Nanobody designs against a ribosomal protein eL8/eL30/eS12/Gadd45 domain-containing protein from Eubacteriales

Target sequence: MDVDRTENKNRVVGLREVLASLKEDKISKIYLAKDSDAAYKERVLTAALEKNVQVEVGGTSAEFAEKCGLAHNRASVVGVLKH

Starting nanobody, numbered sequentially along the chain: QVQLVESGGGVVQPGRSLRLSCAASGSTSNIVKVGWYRQAPGKQRELVASITLIFDYINYADSVKGRFTISRDNSKNTMYLQMNSLKPEDTAVYYCYAWVSSTPGVILENPRLYWGQGTQVTVSS

Predicted starting complex, target first:
Amino acid sequence: MDVDRTENKNRVVGLREVLASLKEDKISKIYLAKDSDAAYKERVLTAALEKNVQVEVGGTSAEFAEKCGLAHNRASVVGVLKH
Amino acid sequence: QVQLVESGGGVVQPGRSLRLSCAASGSTSNIVKVGWYRQAPGKQRELVASITLIFDYINYADSVKGRFTISRDNSKNTMYLQMNSLKPEDTAVYYCYAWVSSTPGVILENPRLYWGQGTQVTVSS
């Protein structure tokens, strides 16, 4: 899982931010945690497929939160920004 | 490359059942998501049911919940739509579809959408 290769300024974290950035065509890749809610995962995947955006499924939300330096262990989706 | 072929459509009376099949061939190991859309005359295609294979997640349109069941035979690259308690408003051309990644596994690259040719379902008294 290559989430830790993504610097803070080049990523968005969380469902709302990732979906909004996908709508604006700002996302080049998505990391999606395996342990997140199924409907949540489906919303992310469907949006990414429609935008032809690469998705990597794996890891846990706790692992993502740790690698992104978040105070709370809740990071179920991470989007890599184009730039 | 993936090819999808629907079968099982027909004309039935209200309250009866039909089972649709969608056989996939080609590079089927990279299928990420499959399902059914339908299109009635003068309407846009609408989702009926889907299976997201990497999560084992099944979704149904509200209009078919409790009446339709989507399933997949893991050994045969075939999915099915069991349609019970059919109503005239279910009359449509039913299309199976598949989202396919260019790579196998949990990394989904360059996803492409494939459609079948469609099979007619007519529910009339």

All structures and binding effects here are model predictions, and experiments might show something different.

Design 1. I54W seemed not to matter for predicted binding. In CDR2, I54 had only grazed target L45 and V57, whereas tryptophan rested against both. Other contacts came and went, including the loss of binder W99 against target E50, and the extra hydrophobic bulk brought no net gain. The starting nanobody remained the baseline.

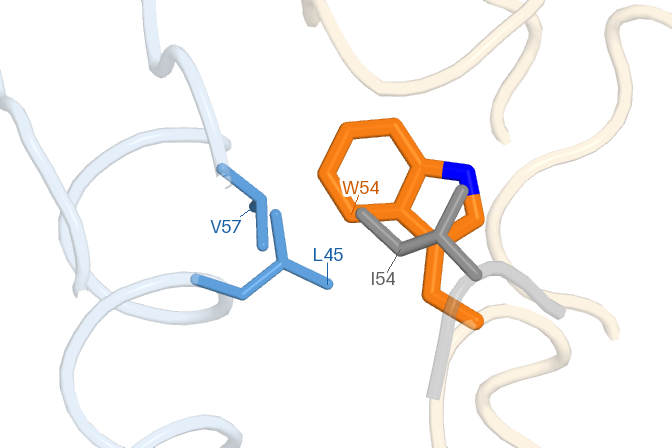
I54W beside target L45 and V57, with the old side chain in gray, the new one in orange and target residues in blue. Here and below, any dashes link polar atoms that lie close in one sampled model; the description keeps to bonds found in a majority of the models.

Design 2. Next came V106W+L108W, which badly hurt predicted binding. These CDR3 residues had formed backbone hydrogen bonds with a target strand, V106 to V57 and L108 to V55, with each side chain lying against its partner. The variant could not be placed reliably on the target and was dropped. The tryptophans may have crowded the strand pairing, though neither was tested alone.

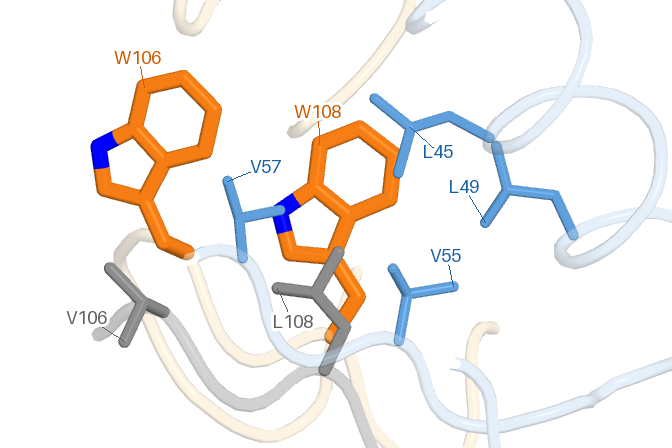
V106W+L108W with target L45, L49, V55 and V57.

Design 3. T52S+L108N looked very damaging to predicted binding. T52 in CDR2 had hydrogen-bonded to target E42, and L108 had covered target V55. No dependable binding mode emerged, and the baseline stood. Serine retains a hydroxyl, so putting polar asparagine against a hydrophobic valine was the likelier problem, but the effects were not separated.

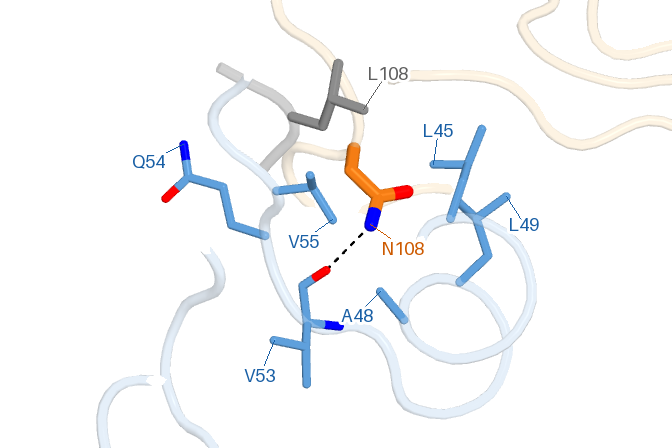
L108N with target L45, A48, L49 and V55.

Design 4. With K33E+P111F, binding would probably be severely compromised. K33 in CDR1 had formed a salt bridge with target E42 and a hydrogen bond to target T46, while P111 in CDR3 had touched target L49 and N52. The variant had no trustworthy placement and was discarded. Facing E42 with another negative charge plausibly caused repulsion, and the pair revealed little about P111F itself.

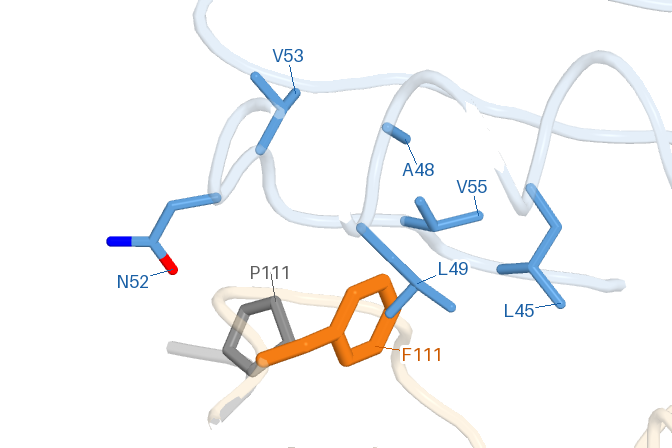
P111F, laid onto the earlier design's pose, with target L45, A48, L49 and N52.

Design 5. When introduced together, K33R+V106P improved predicted binding. R33 preserved the salt bridge to target E42 and the hydrogen bond to T46, and also leaned against T46. P106 kept the backbone bond to target V57 but gave up valine's side-chain contact. Arginine's broader charged group may have fitted the helix better, or proline may have stiffened CDR3. Both mutations entered the baseline.

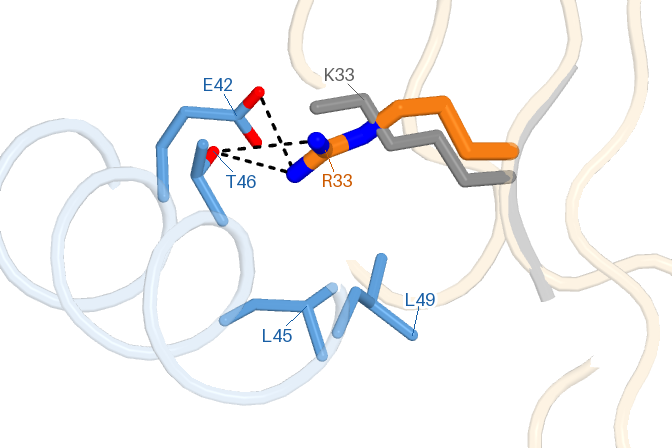
K33R with target E42, L45, T46 and L49.

Design 6. The I107V variant and the baseline were predicted to bind about equally. Valine lay against target Q54 and E56 just as isoleucine had, suggesting that the extra methyl group did little on this polar face of the strand. The mutation was not kept.

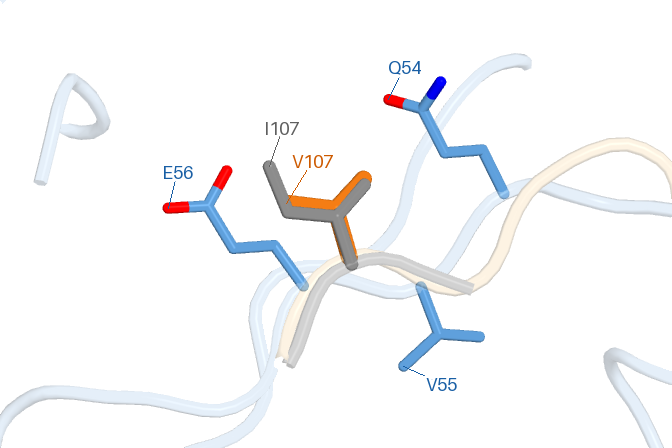
I107V with target Q54, V55 and E56.

Design 7. T52D+L108I appeared to hurt predicted binding. Binder I108 retained both the backbone bond and the side-chain contact with target V55. Binder D52, however, lost threonine's hydrogen bond to target E42 and only brushed target L45. Replacing a donor with an acid near E42 was the more likely cause, although it was not isolated. The baseline was unchanged.

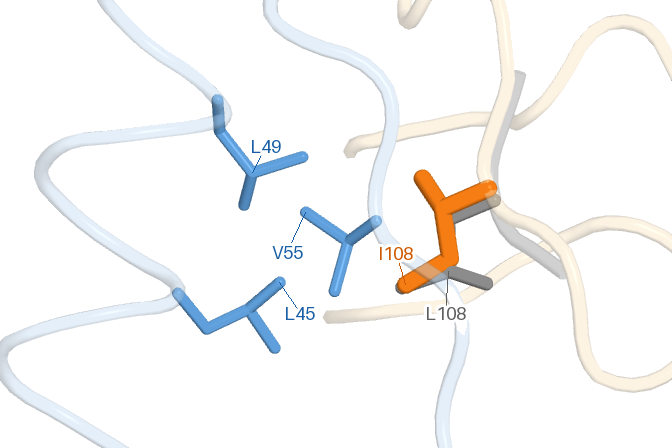
L108I with target L45, L49 and V55.

Design 8. Turning to Y57I+I107V+L108Y, this combination helped predicted binding. In CDR2, I57 stayed against target A38 and E42 but let go of A39. V107 touched target E56 and no longer Q54. Y108 kept the backbone bond to target V55 while its side chain shifted to target V57. Binder N59 gained a hydrogen bond to target E42, and binder E109 lost one to target Q54. A smaller residue at binder position 57 may have let CDR2 settle around E42, but no single mutation could be credited. All three joined the baseline.

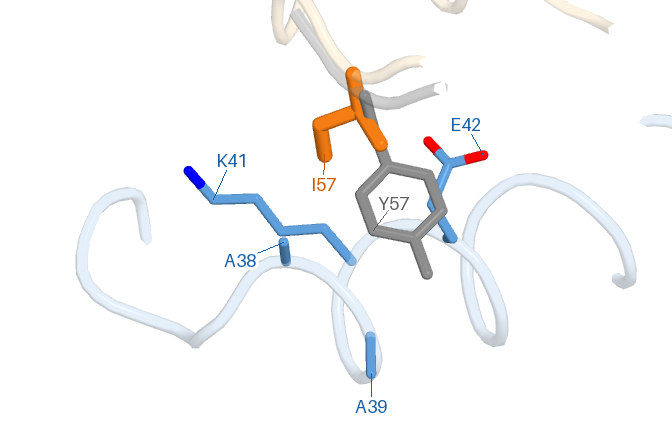
Y57I with target A38, A39, K41 and E42.

Design 9. I57S+P106A+V107I looked strongly unfavorable for predicted binding. Binder I57 had covered target A38 and E42, while P106 and V107 had lined the target strand at V57 and E56. The variant found no reliable position and was set aside. Since isoleucine and valine had been interchangeable at 107, lost nonpolar surface in CDR2 or lost proline rigidity seemed more plausible causes.

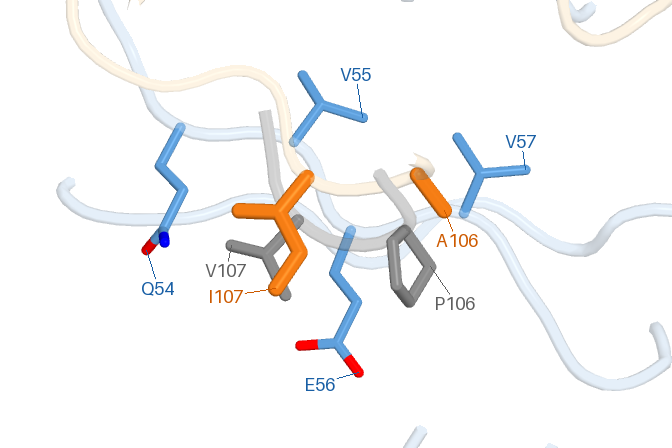
P106A+V107I with target Q54, V55, E56 and V57.

Design 10. Making V32A+Y108Q would probably weaken binding greatly. V32 in CDR1 had touched target L45, and Y108 had lain over target V57. The resulting complex was too uncertain to interpret, and neither mutation was kept. As in design 3, a polar amide at 108 accompanied the decline, consistent with a need for hydrophobic cover there, although shrinking V32 could also have contributed.

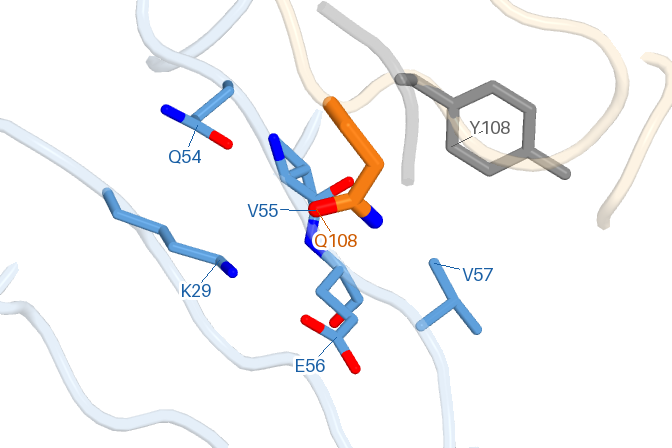
Y108Q, laid onto the earlier design's pose, with target Q54, V55, E56 and V57.

Design 11. Introduced alone, P111F greatly improved predicted binding. Phenylalanine kept proline's contacts with target L49 and N52 and added a hydrogen bond to N52 involving the backbone. Binder E109 regained its bond to target Q54, and binder I57 reached target K41. The ring probably suited the patch where the target helix ends, and removing proline also freed a backbone NH. P111F entered the baseline, and its effect pointed to K33E as the likely liability in design 4.

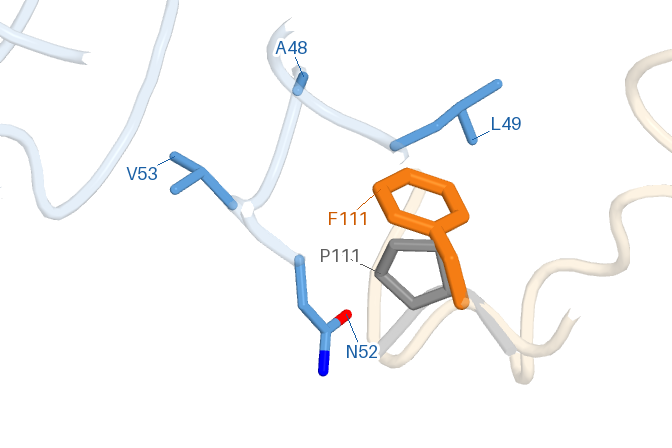
P111F with target A48, L49, N52 and V53.

Design 12. Set against the baseline, R33G was predicted to bind far more weakly. Arginine had engaged target E42, L45 and T46, whereas glycine made no lasting contact. Binder T52 also lost its hydrogen bond to target E42, suggesting that R33 helped organize the neighboring interactions as well as supplying charge. R33 stayed.

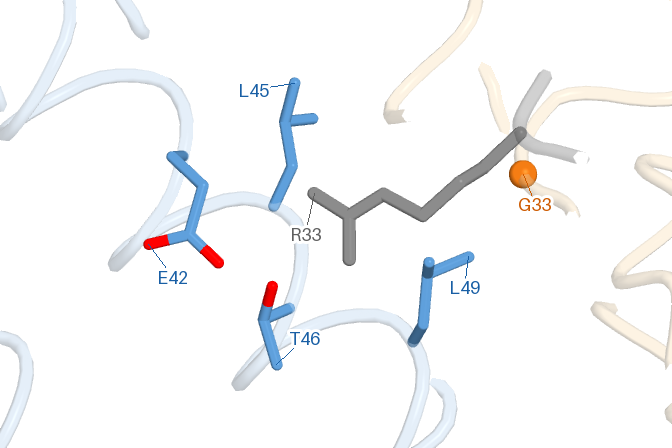
R33G with target E42, L45, T46 and L49.

Design 13. F111L seemed to hurt predicted binding substantially. Leucine retained the contact with target L49 and the backbone hydrogen bond to target N52, but no longer nestled against N52. Binder V107 and E109 also lost interactions with target Q54. The backbone bond therefore seemed insufficient to explain phenylalanine's advantage, and the broad ring probably mattered. F111 stayed.

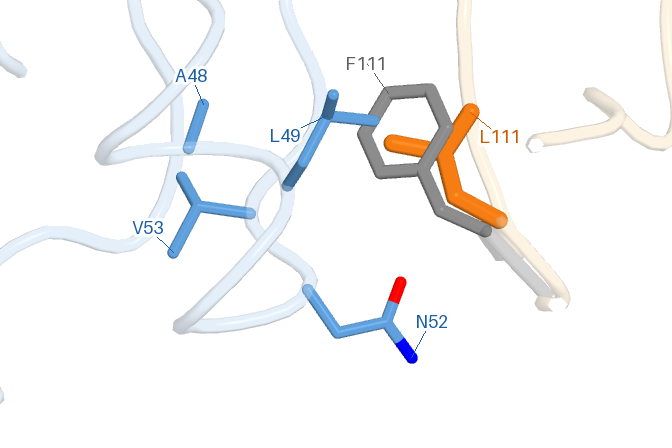
F111L with target A48, L49, N52 and V53.

Design 14. As for P106R, it reduced predicted binding. Arginine kept the backbone bond to target V57 and added a salt bridge with target E56, so the contacts did not explain the decline. An exposed ion pair may have been worth less than proline's restraint on the loop. P106 was retained.

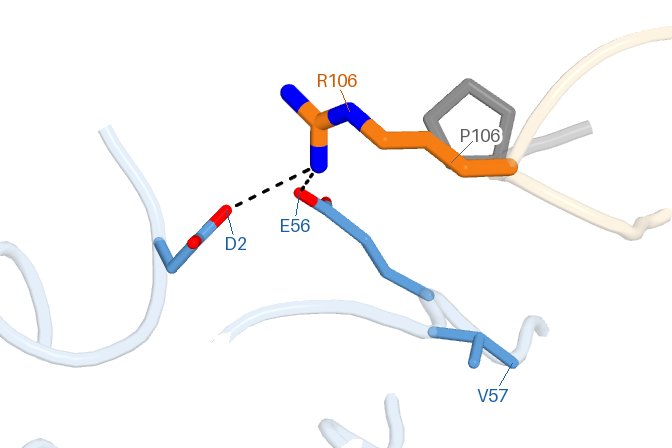
P106R with target D2, E56 and V57.

Design 15. Y108L+E109L+F111I appeared to lower predicted binding sharply. L108 kept its backbone bond while its side chain moved from target V57 back to V55. L109 still touched target Q54 but could not form glutamate's hydrogen bond. I111, like leucine before it, kept target L49 and the backbone bond but lost the snug contact with target N52. Design 13 suggested that removing this ring could account for much of the decline, leaving the other mutations' costs unknown. None was adopted.

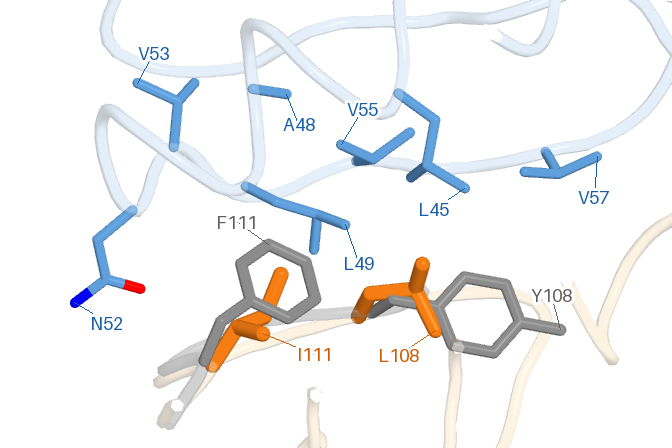
Y108L+F111I with target L45, L49, N52, V55 and V57.

Design 16. If R33T+F55Y were made, binding would probably be much weaker. T33 merely skimmed target L45 and L49, losing the salt bridge to E42 and the hydrogen bond to T46. In CDR2, Y55 kept phenylalanine's contacts with target L32, K41 and V57 but lost L45. Binder N59 also lost its bond to target E42. The result echoed R33G, so a separate penalty for the tyrosine hydroxyl could not be established. The baseline was unchanged.

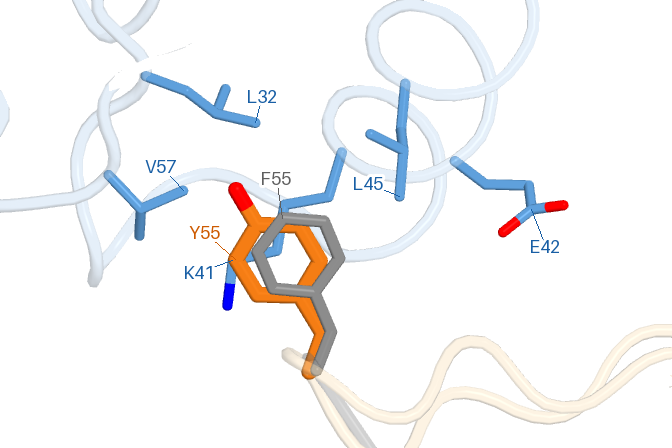
F55Y with target L32, K41, E42, L45 and V57.

The best overall was design 11, carrying K33R+Y57I+V106P+I107V+L108Y+P111F. It had a confidently modelled interface and was predicted to bind far better than the starting nanobody.

Final sequence: QVQLVESGGGVVQPGRSLRLSCAASGSTSNIVRVGWYRQAPGKQRELVASITLIFDIINYADSVKGRFTISRDNSKNTMYLQMNSLKPEDTAVYYCYAWVSSTPGPVYENFRLYWGQGTQVTVSS

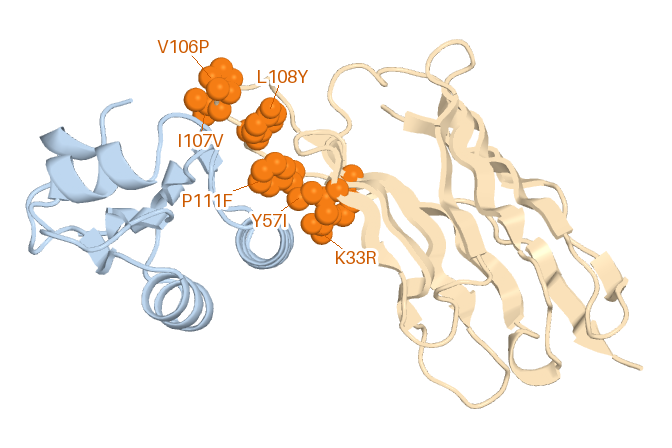
The final complex, with the target in pale blue, the binder in pale orange and side chains that differ from the start as orange spheres.

Taken together, the predictions favored a binder that gripped both the target's helix and its neighboring strand. At the helix, they favored a long, positive side chain at binder position 33 to engage target E42 and T46, supported by neutral hydrogen-bond donors at binder T52 and N59. Binder I54, F55, I57 and W99 supplied hydrophobic cover from target A38 to L49, with no gain from enlarging I54. Along the strand, the preferred CDR3 paired its backbone with target V55 and V57, using proline at 106, valine or isoleucine at 107 and a hydrophobic or aromatic residue at 108, while E109 bonded to target Q54. The clearest single gain was phenylalanine at binder position 111, against target L49 and N52.

The predictions argued against removing the side chain at 33, replacing F111 with an aliphatic residue, or trading P106 for arginine. Less firmly, because the mutations came in combinations, they also disfavored acids near target E42, serine at binder position 57, polar amides at 108 and paired tryptophans at 106 and 108.